Side-chain edits in a nanobody directed at a Dendrobium Pol polyprotein

The binder covers a helical surface and an adjoining loop, where hydrophobic side chains lie among charged ones, on a segment of the retrovirus-related Pol polyprotein from transposon TNT 1-94 of Dendrobium. All structures and binding outcomes here are predicted rather than measured.

Target sequence: MANVKTMVTIQLTPDNHLIWKSQLLKLFTANNFDGYLMGVVLKPQKHMLSANSSVVMNPLYTSWLLVDQHLASALYSTISPSLLPYVLNLETTHDIWLAIERRLQSTNRSRLLQLKNELHQLQLGDQTMF

Starting nanobody: QVQLVESGGGLVRTGGSLRLSCAASGSTFGIAYFKWYRQAPGLQREWIATIYSDGFAIYASSVEGRFTGSRENEETVYLYLNNLEPEDTAVYYCEVVFRGGGQSYWGQGTQVTVSS

Modelled complex:
Amino acid sequence: MANVKTMVTIQLTPDNHLIWKSQLLKLFTANNFDGYLMGVVLKPQKHMLSANSSVVMNPLYTSWLLVDQHLASALYSTISPSLLPYVLNLETTHDIWLAIERRLQSTNRSRLLQLKNELHQLQLGDQTMF
Amino acid sequence: QVQLVESGGGLVRTGGSLRLSCAASGSTFGIAYFKWYRQAPGLQREWIATIYSDGFAIYASSVEGRFTGSRENEETVYLYLNNLEPEDTAVYYCEVVFRGGGQSYWGQGTQVTVSS
Repeated sequence: MANVKTMVTIQLTPDNHLIWKSQLLKLFTANNFDGYLMGVVLKPQKHMLSANSSVVMNPLYTSWLLVDQHLASALYSTISPSLLPYVLNLETTHDIWLAIERRLQSTNRSRLLQLKNELHQLQLGDQTMF
Repeated sequence: QVQLVESGGGLVRTGGSLRLSCAASGSTFGIAYFKWYRQAPGLQREWIATIYSDGFAIYASSVEGRFTGSRENEETVYLYLNNLEPEDTAVYYCEVVFRGGGQSYWGQGTQVTVSS
């Protein structure tokens, strides 16, 4: 496992989500871990059937879990203390990513709509766009 | 059956521009993202861009500022190659990655040749 968490130069705050997102995605993609982050590399079933029809531990599950746990730790290390309480206790890297995107992407969308409305009101003679 | 076709390659002079396209068809699953790669003769394949379903894109440092990816629609993306240099000569490949299990598909590639 590469020491990728030291290469993210900023911590996530509500005001820098897009910059943090770009750095994080580039880092994960460069190390071929973006599939874990995006939920495309799926967690295998914990158990499987052997040739004798007995239930055994799936070694692919163990390997996947080890990788994802390191990635989740790295992801958490990039989140500022003010935001950590909102994403604590999530199990997988993808779950943490989704929680971040849902909170901050929704907030940014609301701010964009507010800013668009303010700009429209300042542009006298503007056509109705809503 | 999923089909993935790259196109738009060709021969251009240094400083020129090209638009590559990648079209995926035949899938019932949503697309998670498209990735662009290139491979010059004798070299390892290099990731150069990812275009996500919401249109957000990231680029390798070697091409950032010169290449721009865009999403035309759900099944088609473009990669605009600007200010091309001879070092950009390569076969360019597109990979489509689907939701619902992470299946991915690759195209046959499109040749880009940049002359001095």

Numbering is sequential along each chain. In the binder's CDR1, Y33 rests on target M38 and K35 forms a salt bridge with target D34. In CDR2, Y52, F56 and I58 surround target L25, while D54 pairs with target K21. Framework residues W47 and E64 meet target T29 and K26, respectively, and V97 in CDR3 lies against target V40. Each candidate derives from the template, the best design so far.

Carrying V97G and F98W in CDR3, the modelled complex appears more stable than the starting one. Glycine gives up most of the packing on target V40, and tryptophan, like the phenylalanine before it, only grazes the target loop. The contacts do not explain the gain. Both edits enter the template.

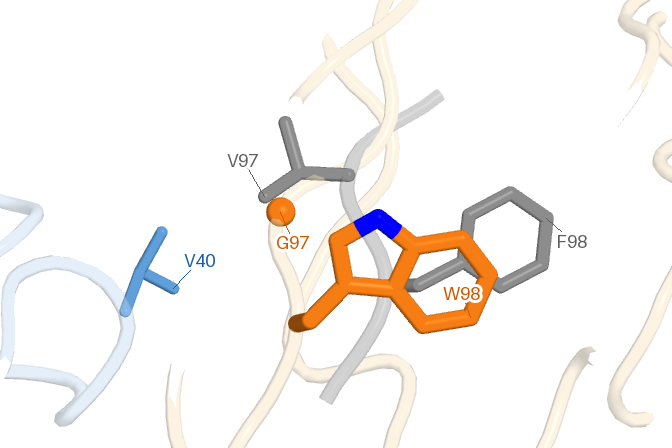
V97G and F98W beside target V40, with old side chains gray, new ones orange and target residues blue. Throughout, dashed lines are the polar contacts of just the one model drawn; only those that persist from model to model count as bonds in the text.

Swapping in D54P and G97I is predicted to leave a much weaker binder, and the template stands. No reliable pose emerges. Proline cannot keep the aspartate's salt bridge to target K21 and may distort CDR2, while isoleucine adds bulk near target V40. Either could be responsible.

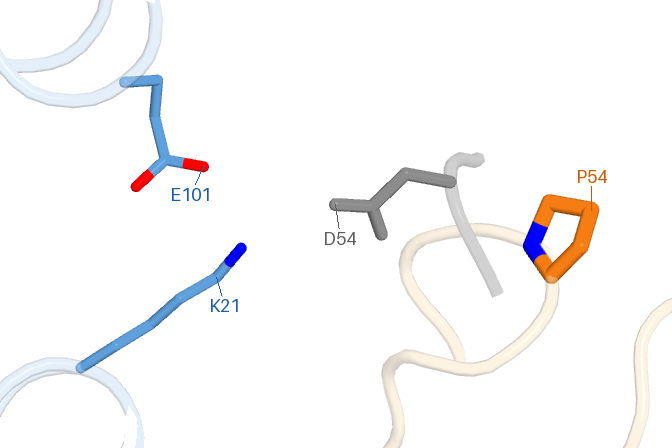
D54P overlaid on the template's pose, with target K21 and E101.

The expected effect of Y33W with G101R is to improve binding, and both edits are kept. The larger ring in CDR1 retains target M38 and V40 and also reaches target D34 and G35. Position 101 in CDR3 only skims the target loop before and after, so broader aromatic packing is the likelier cause, although neither edit is tested alone.

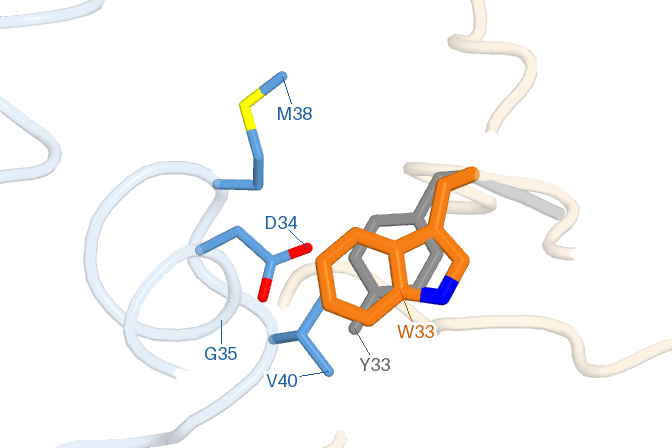
Y33W with target D34, G35, M38 and V40.

The candidate bearing G55P, G97D and R99Y is computed to bind far less tightly than the template and is dropped. It cannot be placed with confidence, so the fate of R99's contact with target G39 is unknown. Proline may strain CDR2 at a position with no lasting target contact, or aspartate may sit poorly beside hydrophobic target V40.

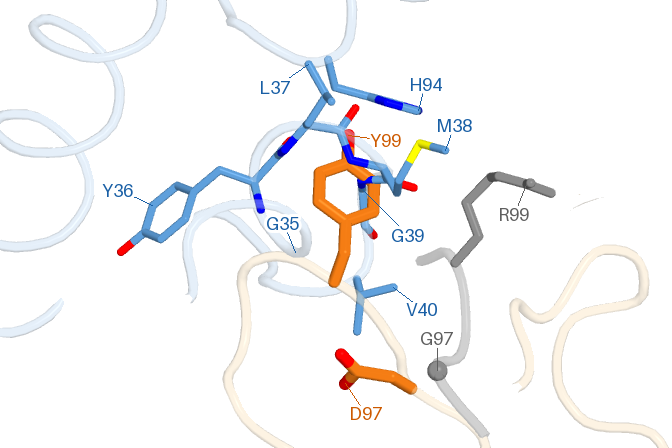
G97D and R99Y overlaid on the template's pose, near target M38, G39, V40 and H94.

When A32R, Y52L and R99A are introduced, predicted binding is greatly weakened, and the template is unchanged. Arginine in CDR1 gains packing on target M38, but leucine loses the tyrosine's hold on target L25 and M38, and alanine scarcely reaches target G39. Binder W33 also loses target D34 and G35, and binder G102 its backbone hydrogen bond to target V40, suggesting a general loosening.

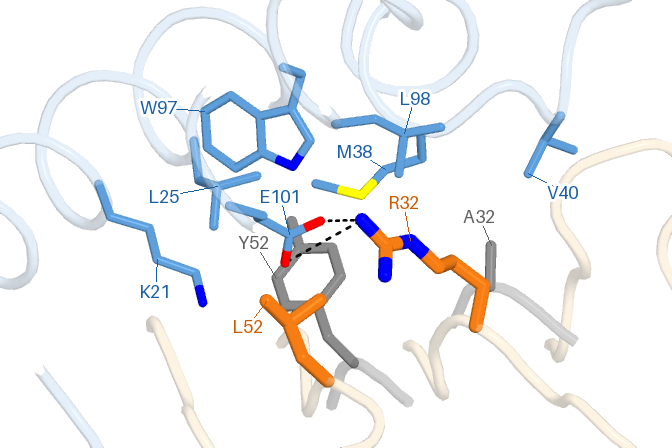
A32R and Y52L with target K21, L25, M38 and V40.

With W33V, D54W and G97V, the modelled complex looks far less stable, and the edits are discarded. No dependable pose is found. Valine is probably too small to replace W33 across target D34, G35, M38 and V40, and tryptophan at 54 cannot form the salt bridge to target K21. The share due to G97V is unresolved.

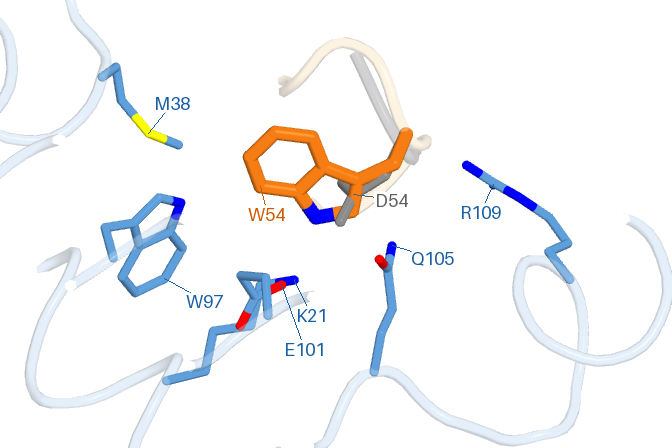
D54W overlaid on the template's pose, near target K21, E101 and Q105.

Swapping in K35G, R99F and G100N is expected to give a far weaker binder, so the template stays. The candidate has no well-defined placement. Losing the lysine removes the charge partner of target D34, while asparagine may disfavor the CDR3 conformation that lets G100 hydrogen bond to the backbone of target G39.

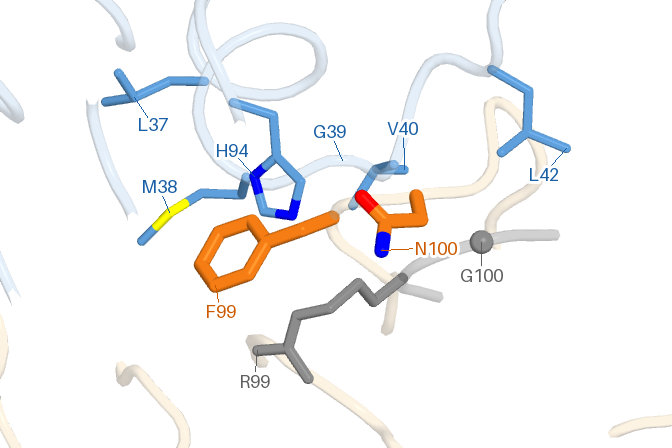
R99F and G100N overlaid on the template's pose, near target G39, V40, L42 and H94.

What S53G, W98I and R99Y do to predicted binding is improve it, and all three are carried forward. Where arginine lay against target G39, tyrosine also covers target L42 and H94, plausibly because a flat ring offers more packing surface. Position 53 in CDR2 still has no persistent contact, and 98 remains marginal. Binder R101 gains a backbone hydrogen bond to target V40, so CDR3 may settle better as a whole. The earlier setback involving R99Y therefore probably reflects its companion edits.

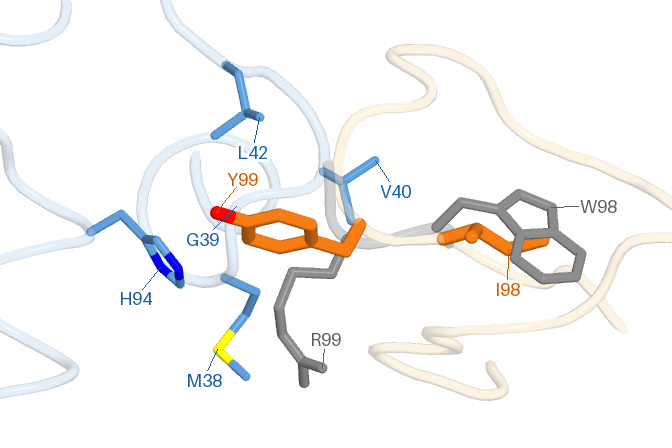
W98I and R99Y with target G39, V40, L42 and H94.

The A32L and Y52T candidate is predicted to bind much less tightly than the template and is set aside. Leucine packs on target M38, G39 and V40, where alanine made little contact, and binder I58 gains target S22. Threonine, however, keeps target M38 but loses target L25. The added contacts apparently cannot replace a ring spanning both.

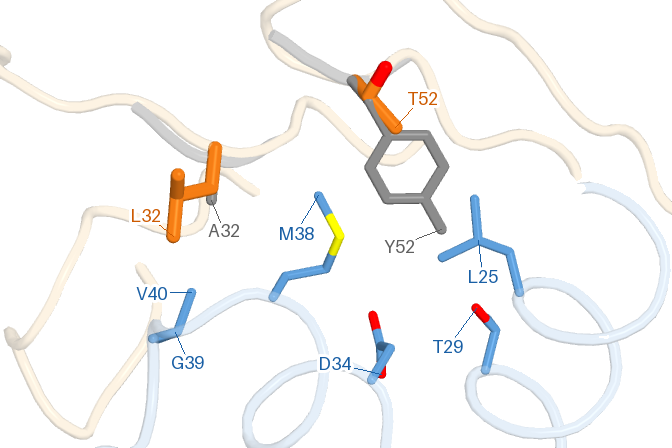
A32L and Y52T with target L25, M38, G39 and V40.

When K35Y, Y52N and Y59F are introduced, computed binding falls sharply, and none is kept. No trustworthy pose results. The edits remove both the charge facing target D34 and the ring lying on target L25 and M38. These losses seem more important than that of the hydroxyl of Y59, a CDR2 residue that only brushes target K26.

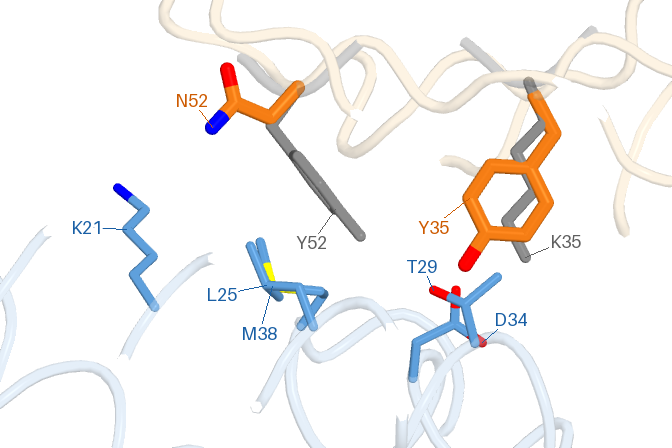
K35Y and Y52N overlaid on the template's pose, with target L25, D34 and M38.

Carrying Y52N and I98F, the modelled complex appears far less stable than the template, which is retained. Asparagine behaves like threonine, holding target M38 but not L25, while binder I58 again gains target S22. Phenylalanine at 98 hardly meets the target and was present at the start, which points to Y52N as the main cause.

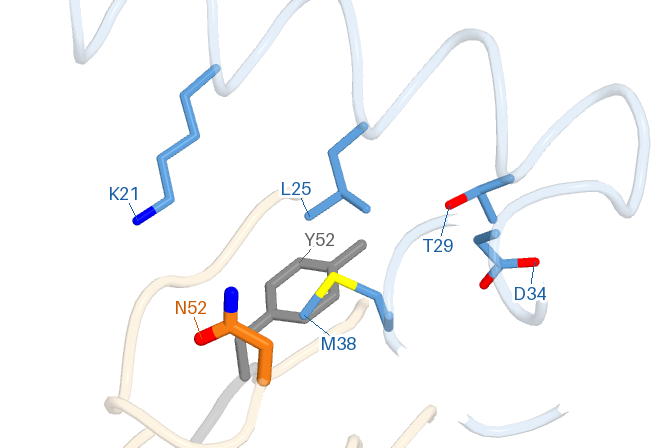
Y52N with target K21, L25 and M38.

Swapping in W33K, D54S and Y99A is predicted to make a much weaker binder, and the candidate is rejected. The nanobody adopts a different pose: lysine pairs with target D34, serine hydrogen bonds to target V40 where aspartate had engaged target K21 and Q105, and alanine meets target F33 and Y36. These new contacts seem a poor exchange for two aromatic rings and the original salt bridge.

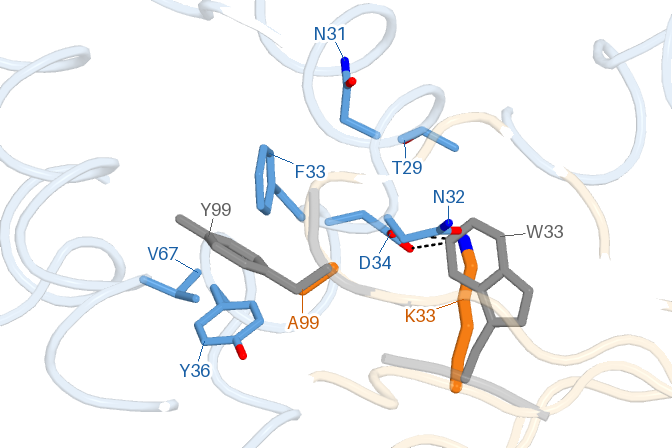
W33K and Y99A, with the template overlaid on the new pose, near target N32, F33, D34 and Y36.

The expected effect of F56W with G97V is to reduce binding greatly, so the template holds. The pose is uncertain. F56 fits against target L18, K21, S22 and L25, where tryptophan may be too large, but restoring valine near target V40 could also disturb the edited CDR3.

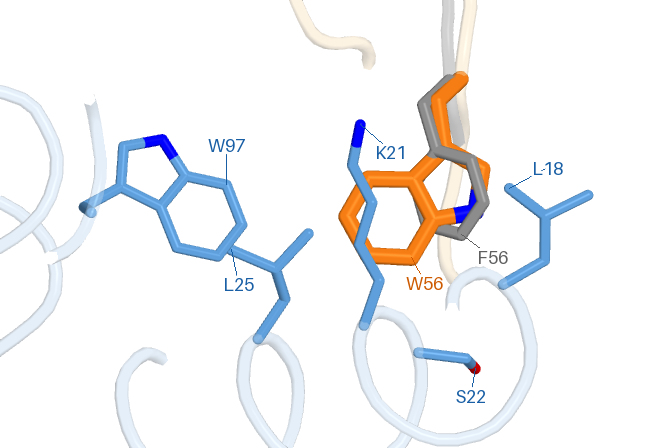
F56W overlaid on the template's pose, with target L18, K21, S22 and L25.

The Y52E and G102R candidate is computed to bind far less tightly and is not adopted. No convincing arrangement is found. Glutamate would put a charge against hydrophobic target L25 and M38, and arginine may hinder the close approach that lets G102 bond to the backbone of target V40.

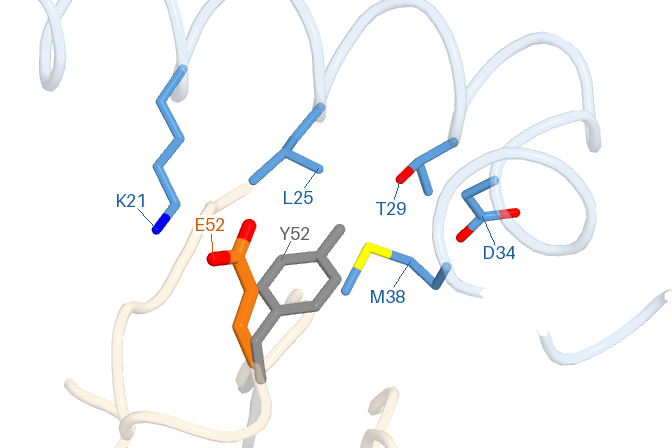
Y52E overlaid on the template's pose, with target L25, D34 and M38.

When F56Y and I98M are introduced, predicted binding is weakened, and the template remains. The pose shifts, and tyrosine keeps target K21 and L25 but loses target L18 and S22. Methionine, like isoleucine, only grazes target V40, so a poorly accommodated hydroxyl at 56 is the more plausible explanation.

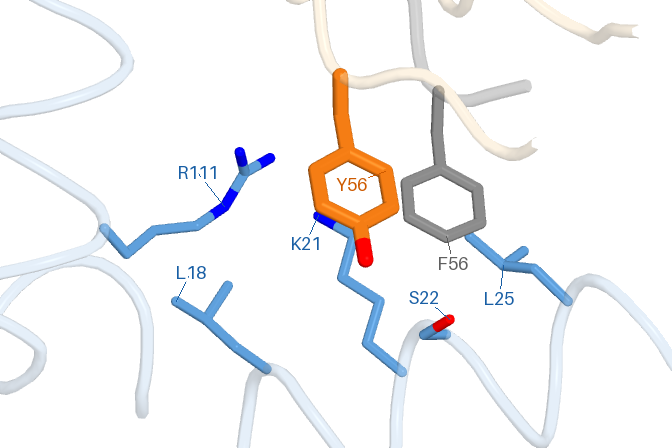
F56Y with target L18, K21, S22 and L25.

With K35E and F56V, the modelled complex appears much less stable, and both edits are dropped. The binder moves to another pose, in which glutamate hydrogen bonds to target H47 and valine has no lasting contact. Charge reversal probably repels target D34, while valine seems too short to cover the target helix as phenylalanine did.

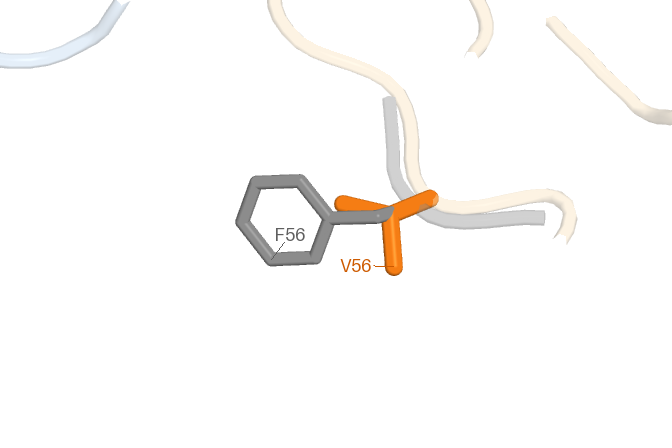
F56V, with the template overlaid on the new pose.

The best design overall carries Y33W, S53G, V97G, F98I, R99Y and G101R relative to the start. It is predicted to bind far better than the starting nanobody, with a confidently modelled interface.

Final sequence: QVQLVESGGGLVRTGGSLRLSCAASGSTFGIAWFKWYRQAPGLQREWIATIYGDGFAIYASSVEGRFTGSRENEETVYLYLNNLEPEDTAVYYCEVGIYGRGQSYWGQGTQVTVSS

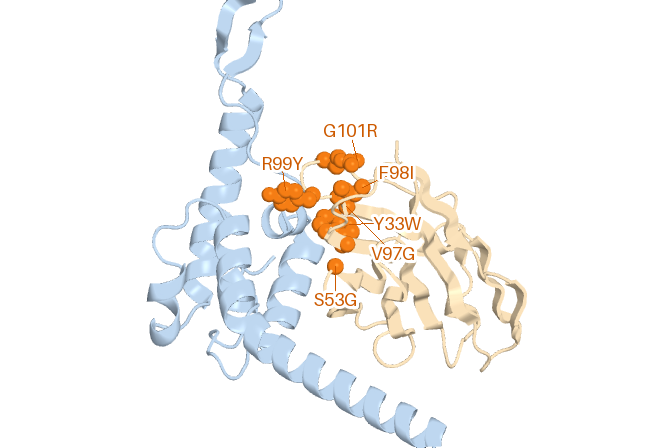
The final complex, with the target pale blue, the binder pale orange and side chains that differ from the start as orange spheres.

The predictions favor a binder with four well-placed aromatic rings: tryptophan at 33 over target D34, G35, M38 and V40; tyrosine at 52 spanning target L25 and M38; phenylalanine at 56 along target L18, K21, S22 and L25; and tyrosine at 99 against target G39, L42 and H94. Binder W47 and I58 add packing, and binder K35, D54 and E64 supply opposite charges to target D34, K21 and K26, although positions 47, 58 and 64 are never varied. Binder residues 100 to 102 hold target G39 and V40 through backbone hydrogen bonds, probably helped by glycines at 97, 100 and 102.

Because every candidate combines edits, the advice for single positions is inferred. The predictions disfavor smaller or charged replacements for Y52, a larger, smaller or more polar side chain at 56, loss of the charges at 35 and 54, and proline in the CDR2 turn. They favor extending aromatic packing over the target loop while preserving the existing contacts with its helical surface.